Q: What is the target, and how does the starting design sit on it?

A: The target is a MarR-family DNA-binding transcriptional regulator from Agreia, possibly just one domain: MTENWLTPAEAGLWRQWVDVQWKLERRLGEQLRPFGLTHGEYAILSILEANGPTGCRMTRLGELTQNPKTRLTQQVRRLEQAHLVSRAAVEEDARGVRVVLTDEGRRVLAAAAPGHSHVVRELVVGHIGEEDARVFARVLRDIENRLDAQGQAAGS

The binder is a nanobody, numbered sequentially along its chain: QVQLVESGGGLVQTGDSLRLSCAASGRTSRIKDMGWFRQAPGKERELVAAIDWIFPFKYYADFAKGRFTISRDNAKNMLYLRMSSLKPEDTAVYYCAASKYWAVNYEEEEFDYWGQGTQVTVSS

All structures and binding outcomes here are computed, not measured. CDR2 lies against target Ser46, Ile47, Ala50 and Leu64, while CDR3 follows the helical stretch from target Ala133 to Asn145. Binder Lys32 and Glu107 form salt bridges with target Glu144 and Arg134, respectively.

Q: What does P56V/Y101N/E107R do? Binder Pro56 rests on target Ser46 and Ala50, Tyr101 on target Arg141, Glu144 and Asn145, and Glu107 pairs with target Arg134.

A: This mutant is a far poorer predicted binder, with no reliable placement on the target. Losing a ring and setting arginine opposite arginine could both hurt.

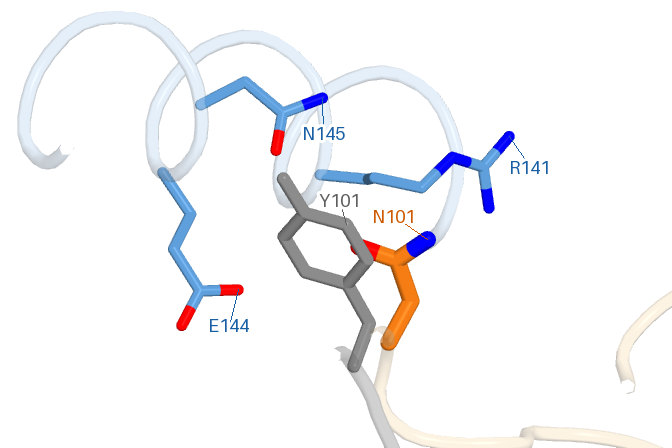
Y101N beside target Arg141, Glu144 and Asn145, with the old side chain gray, the new one orange and target residues blue. Each close-up shows one of several predicted models, with close polar atoms joined by dashes; the text goes by what most predictions agree on, which may be fewer bonds.

Q: And F55T/Y101N? Besides Tyr101, this replaces CDR2's Phe55, which lies on target Ser46 and Ile47.

A: The pair is computed to be strongly unfavorable, again leaving the binding mode uncertain. Both patches lose an aromatic ring, and small polar residues probably cover too little surface.

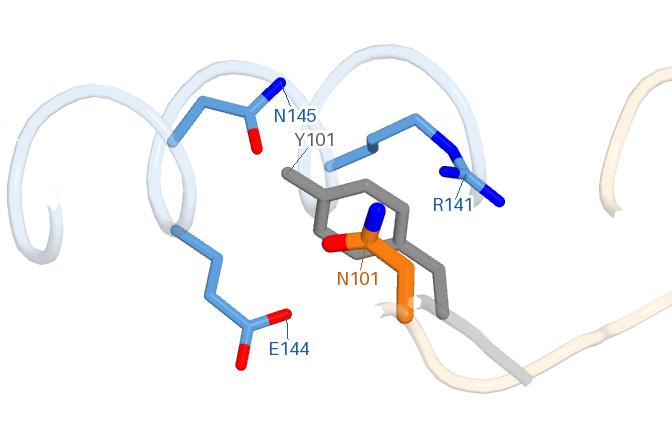
Y101N with target Arg141, Glu144 and Asn145.

Q: F55W/A103V/N105F enlarges Phe55. In CDR3, Ala103 has no lasting contact and Asn105 leans on target Arg134. What happens?

A: It is a better predicted binder and becomes the parent sequence. Trp55 adds target Ala43 and Phe105 adds target Ala133, while Val103 stays free. Broader nonpolar packing may explain the gain, though no change is isolated.

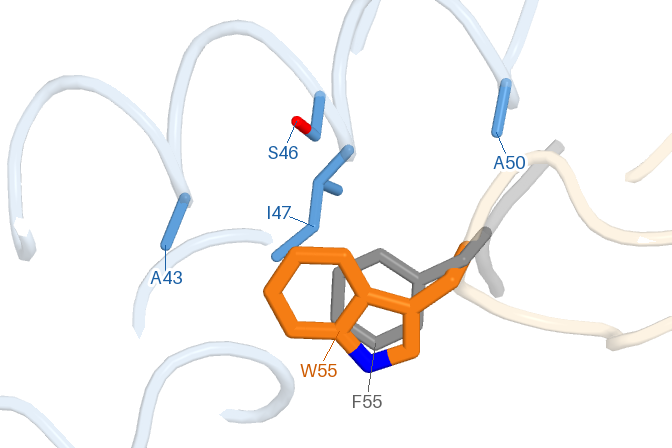
F55W among target Ala43, Ser46, Ile47 and Ala50.

Q: What about T28E/Y101H/F105Y? CDR1's Thr28 has no stable contact, Tyr101 hydrogen-bonds to target Asn145, and Phe105 covers target Ala133 and Arg134.

A: The combination is computed to be unfavorable. Glu28 stays free, and His101 hydrogen-bonds to target Glu144 and Asn145. Tyr105 leaves target Ala133 and bonds to the backbone of target Glu130. The new polar contacts may not repay the altered packing.

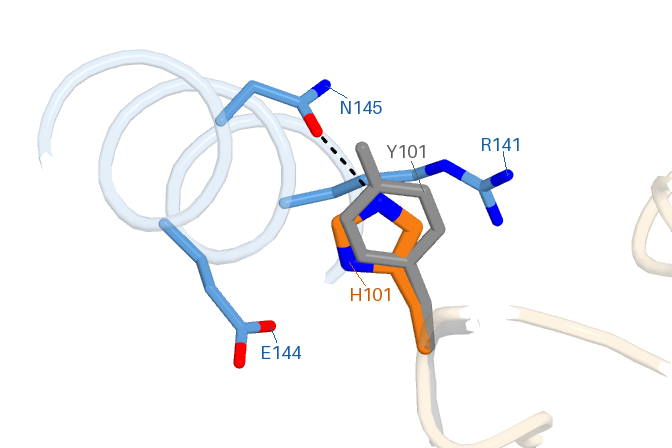
Y101H near target Arg141, Glu144 and Asn145.

Q: How does W55Y/Y101E fare? Trp55 spans target Ala43, Ser46 and Ile47, and Tyr101 sits on target Arg141 and Asn145.

A: Predicted binding is about unchanged, so the parent sequence stays. Tyr55 keeps only target Ile47, and Glu101 lies against target Arg141 but near the like-charged Glu144. New contacts from binder Trp102 to target Arg141 and binder Phe105 to target Ala137 may compensate.

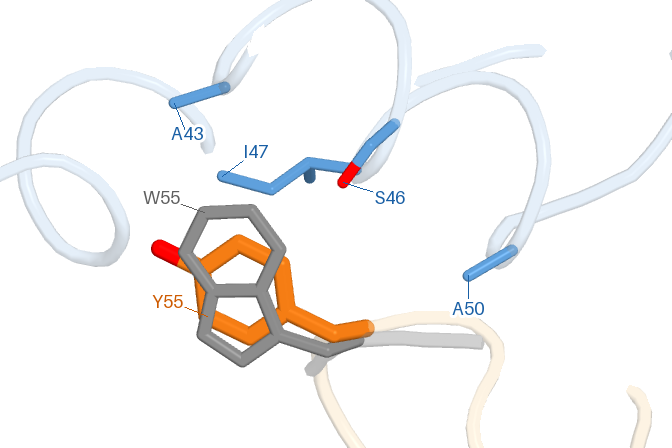
W55Y with target Ala43, Ser46, Ile47 and Ala50.

Q: And R27L/F105Y, where CDR1's Arg27 holds nothing and Phe105 covers target Ala133 and Arg134?

A: A poorer predicted binder results. Leu27 makes no contact, while Tyr105 keeps both partners and again bonds to the backbone of target Glu130. Both Tyr105 mutants lose ground, casting suspicion on the hydroxyl, though each carries other changes.

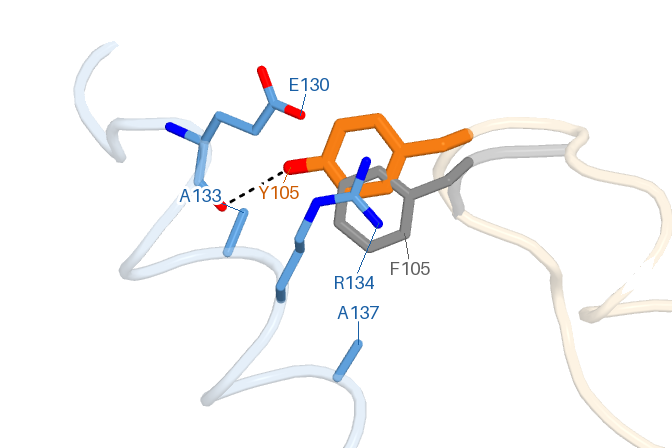
F105Y beside target Glu130, Ala133, Arg134 and Ala137.

Q: W53F/W102A replaces two tryptophans: CDR2's Trp53 has no steady partner, and CDR3's Trp102 only grazes target Arg141. What follows?

A: This is computed to be favorable and becomes the parent sequence. Neither new residue holds a steady contact, but framework Asn74 gains a hydrogen bond to target Asn51. Shedding bulk may let the loops settle, though the contacts leave the cause unclear.

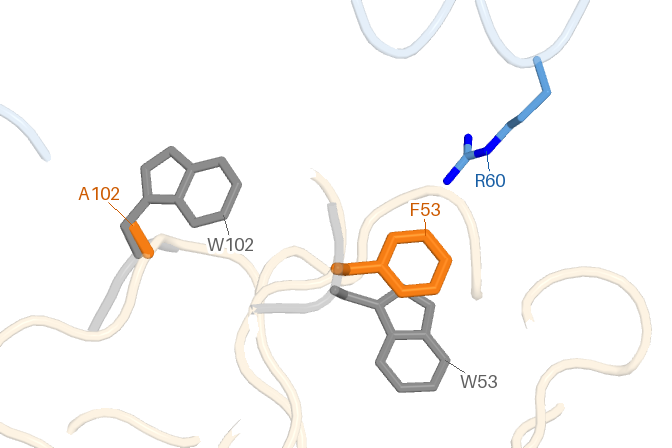
W102A and W53F, with target Arg60.

Q: What of I54V/W55Y/F57G, all in CDR2? Ile54 touches target Ile47 and Leu64, Trp55 covers target Ala43, Ser46 and Ile47, and Phe57 is free.

A: The mutant is a better predicted binder, and all three changes carry forward. Val54 keeps target Ile47 and bonds through its backbone to target Ser46, while Tyr55 hydrogen-bonds to target Ser117. Binder Ile31 and Phe53 gain backbone bonds to target Arg60 and Asn51, respectively, although framework Arg72 stops packing on target Ala50. The slimmer loop probably reseats, which might explain why Tyr55 missed that serine earlier.

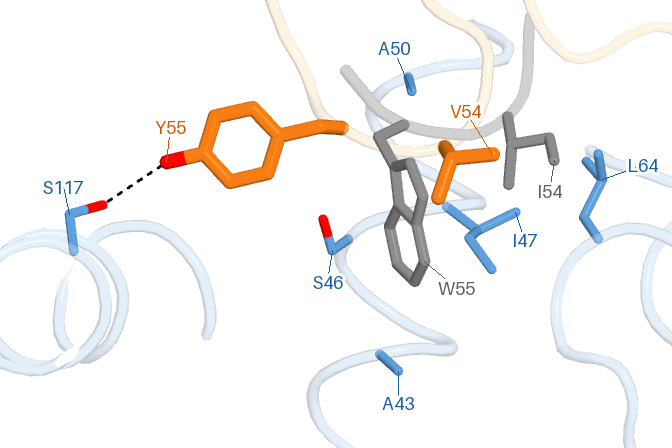
W55Y and I54V amid target Ala43, Ser46, Ile47, Ala50, Leu64 and Ser117.

Q: Does I31L/K100R matter? Ile31's backbone bonds to target Arg60, and CDR3's Lys100 has no regular partner.

A: It is computed to be roughly neutral and is not kept. Leu31 retains the bond, as suits a backbone interaction, and Arg100 remains free.

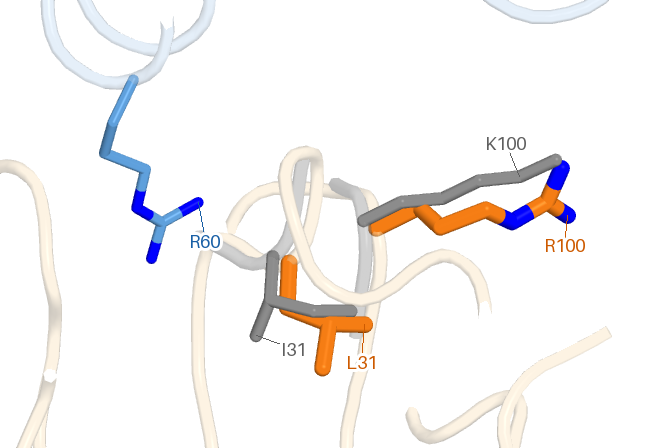
I31L and K100R, with target Arg60.

Q: And S29D/F105M/E110K? Ser29's backbone bonds to target Arg60, Phe105 covers target Ala133 and Arg134, and CDR3's Glu110 brushes target Arg141.

A: Together they make a poorer predicted binder. Met105 keeps its partners and adds target Glu130, and Lys110 makes a backbone bond with target Arg141. Asp29 keeps its bond but approaches target Glu63, so repulsion may contribute.

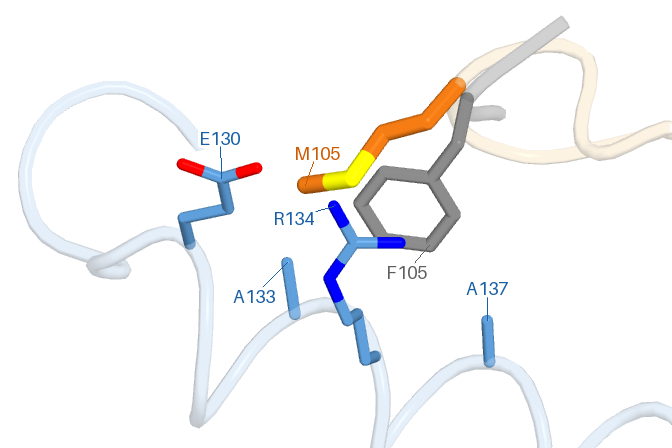
F105M near target Glu130, Ala133, Arg134 and Ala137.

Q: What does D52M/Y55I/E107Q do? CDR2's Asp52 skims target Ala50, Tyr55 bonds to target Ser117, and Glu107 pairs with target Arg134.

A: The set is computed to be unfavorable. Met52 still only skims, Ile55 makes faint contact with target Ser46 and Ala50, and Gln107 loses its partner. The missing hydrogen bond and salt bridge likely outweigh packing gained elsewhere.

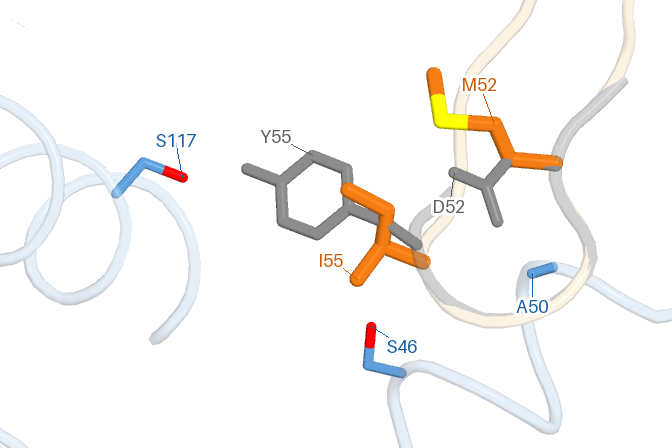
Y55I and D52M with target Ser46, Ala50 and Ser117.

Q: How about S29R/D52E/Y55Q, at the positions meeting target Arg60, Ala50 and Ser117, respectively?

A: It is a much poorer predicted binder. Arg29 trades its backbone bond for a salt bridge with target Glu63, Glu52 loses contact, and Gln55 misses target Ser117. Even with another new bridge, from binder Asp112 to target Arg141, charge pairs seem unable to replace what is lost.

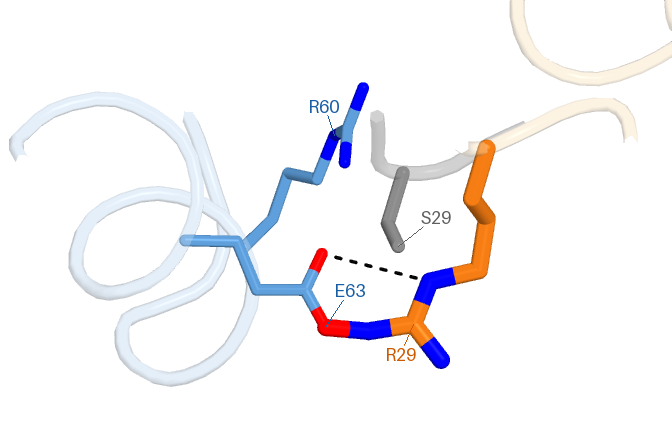
S29R beside target Arg60 and Glu63.

Q: And T28A/D52E/Y101H? Thr28's backbone now bonds to target Arg60, Asp52 skims target Ala50, and Tyr101 bonds to target Asn145 and Asp148.

A: These changes are computed to be unfavorable. Ala28 loses its bond, Glu52 remains marginal, and His101 bonds to target Glu144 and Asn145 but not Asp148, perhaps being too short. Binder Tyr55 also releases target Ser117, suggesting a wider shift.

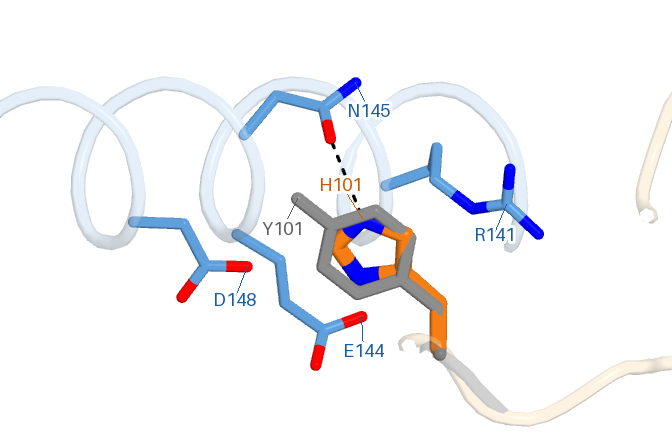
Y101H with target Arg141, Glu144, Asn145 and Asp148.

Q: What happens with Y55G/E109S, where Tyr55 bonds to target Ser117 and CDR3's Glu109 just brushes target Arg141?

A: The result is a far poorer predicted binder. Neither replacement holds a contact, and binder Ile31 and Phe53 let go of target Arg60 and Asn51. Tyr55 plausibly helps position the surrounding loops.

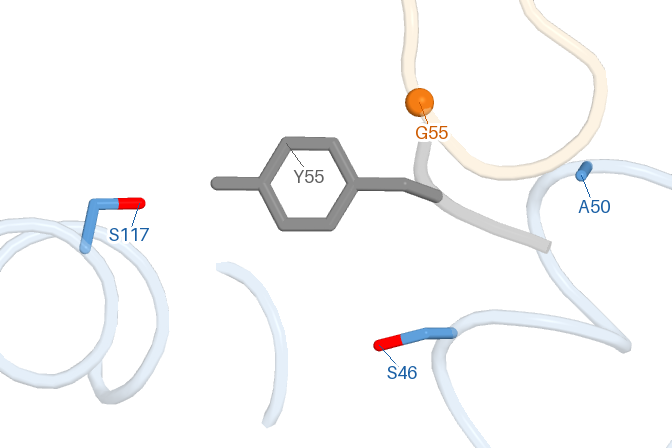
Y55G near target Ser46, Ala50 and Ser117.

Q: And K32L/Y55V/P56S? Lys32 pairs with target Glu144, Tyr55 bonds to target Ser117, and Pro56 rests on target Ser46, Glu49 and Ala50.

A: This is computed to be highly unfavorable. Leu32 and Val55 barely reach the target, and Ser56 keeps only target Ala50. A salt bridge, a hydrogen bond and proline's rigidity vanish together, so the blame cannot be divided.

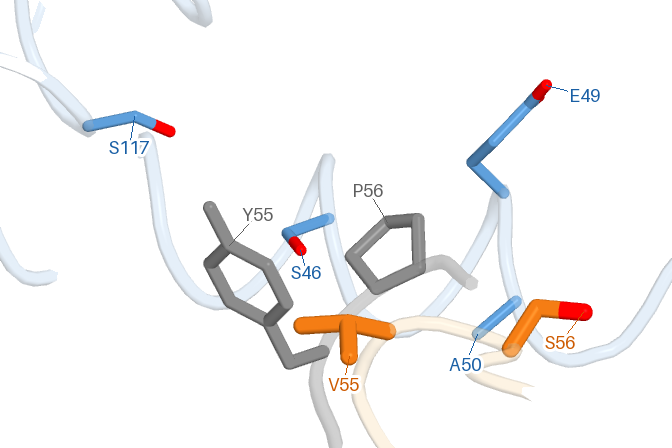
P56S and Y55V with target Ser46, Glu49, Ala50 and Ser117.

Q: Which design comes out best overall?

A: The one carrying W53F/I54V/F55Y/F57G/W102A/A103V/N105F is a far better predicted binder than the start, with a confidently modelled interface: QVQLVESGGGLVQTGDSLRLSCAASGRTSRIKDMGWFRQAPGKERELVAAIDFVYPGKYYADFAKGRFTISRDNAKNMLYLRMSSLKPEDTAVYYCAASKYAVVFYEEEEFDYWGQGTQVTVSS

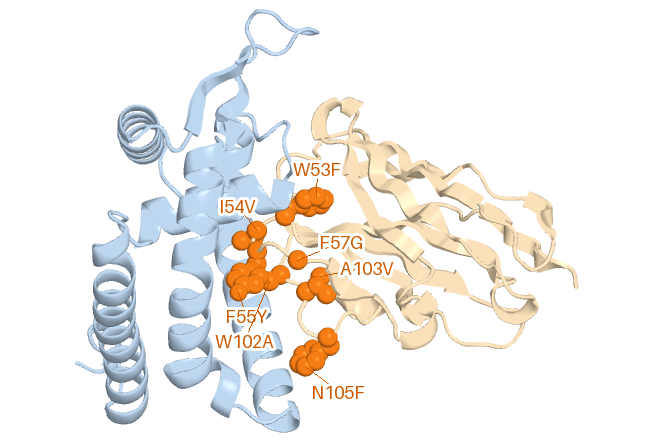
The whole final complex, with the target pale blue, the binder pale orange and side chains that differ from the start as orange spheres.

Q: What does this target want from a binder?

A: The predictions favor a slim CDR2, with Val54 on target Ile47, Tyr55 reaching target Ser117, and Pro56 against the helix around target Ala50. In CDR3 they favor Phe105 over target Ala133 and Arg134, and Tyr101 along target Arg141 to Asp148, although glutamate there is tolerated in one combination. They also favor keeping CDR1's backbone bonds to target Arg60 and the salt bridges from binder Lys32 and Glu107.

They disfavor non-aromatic residues at binder position 55, asparagine or histidine at 101, tyrosine at 105 and charged residues at 29. Because every mutant combines changes, these preferences remain inferences.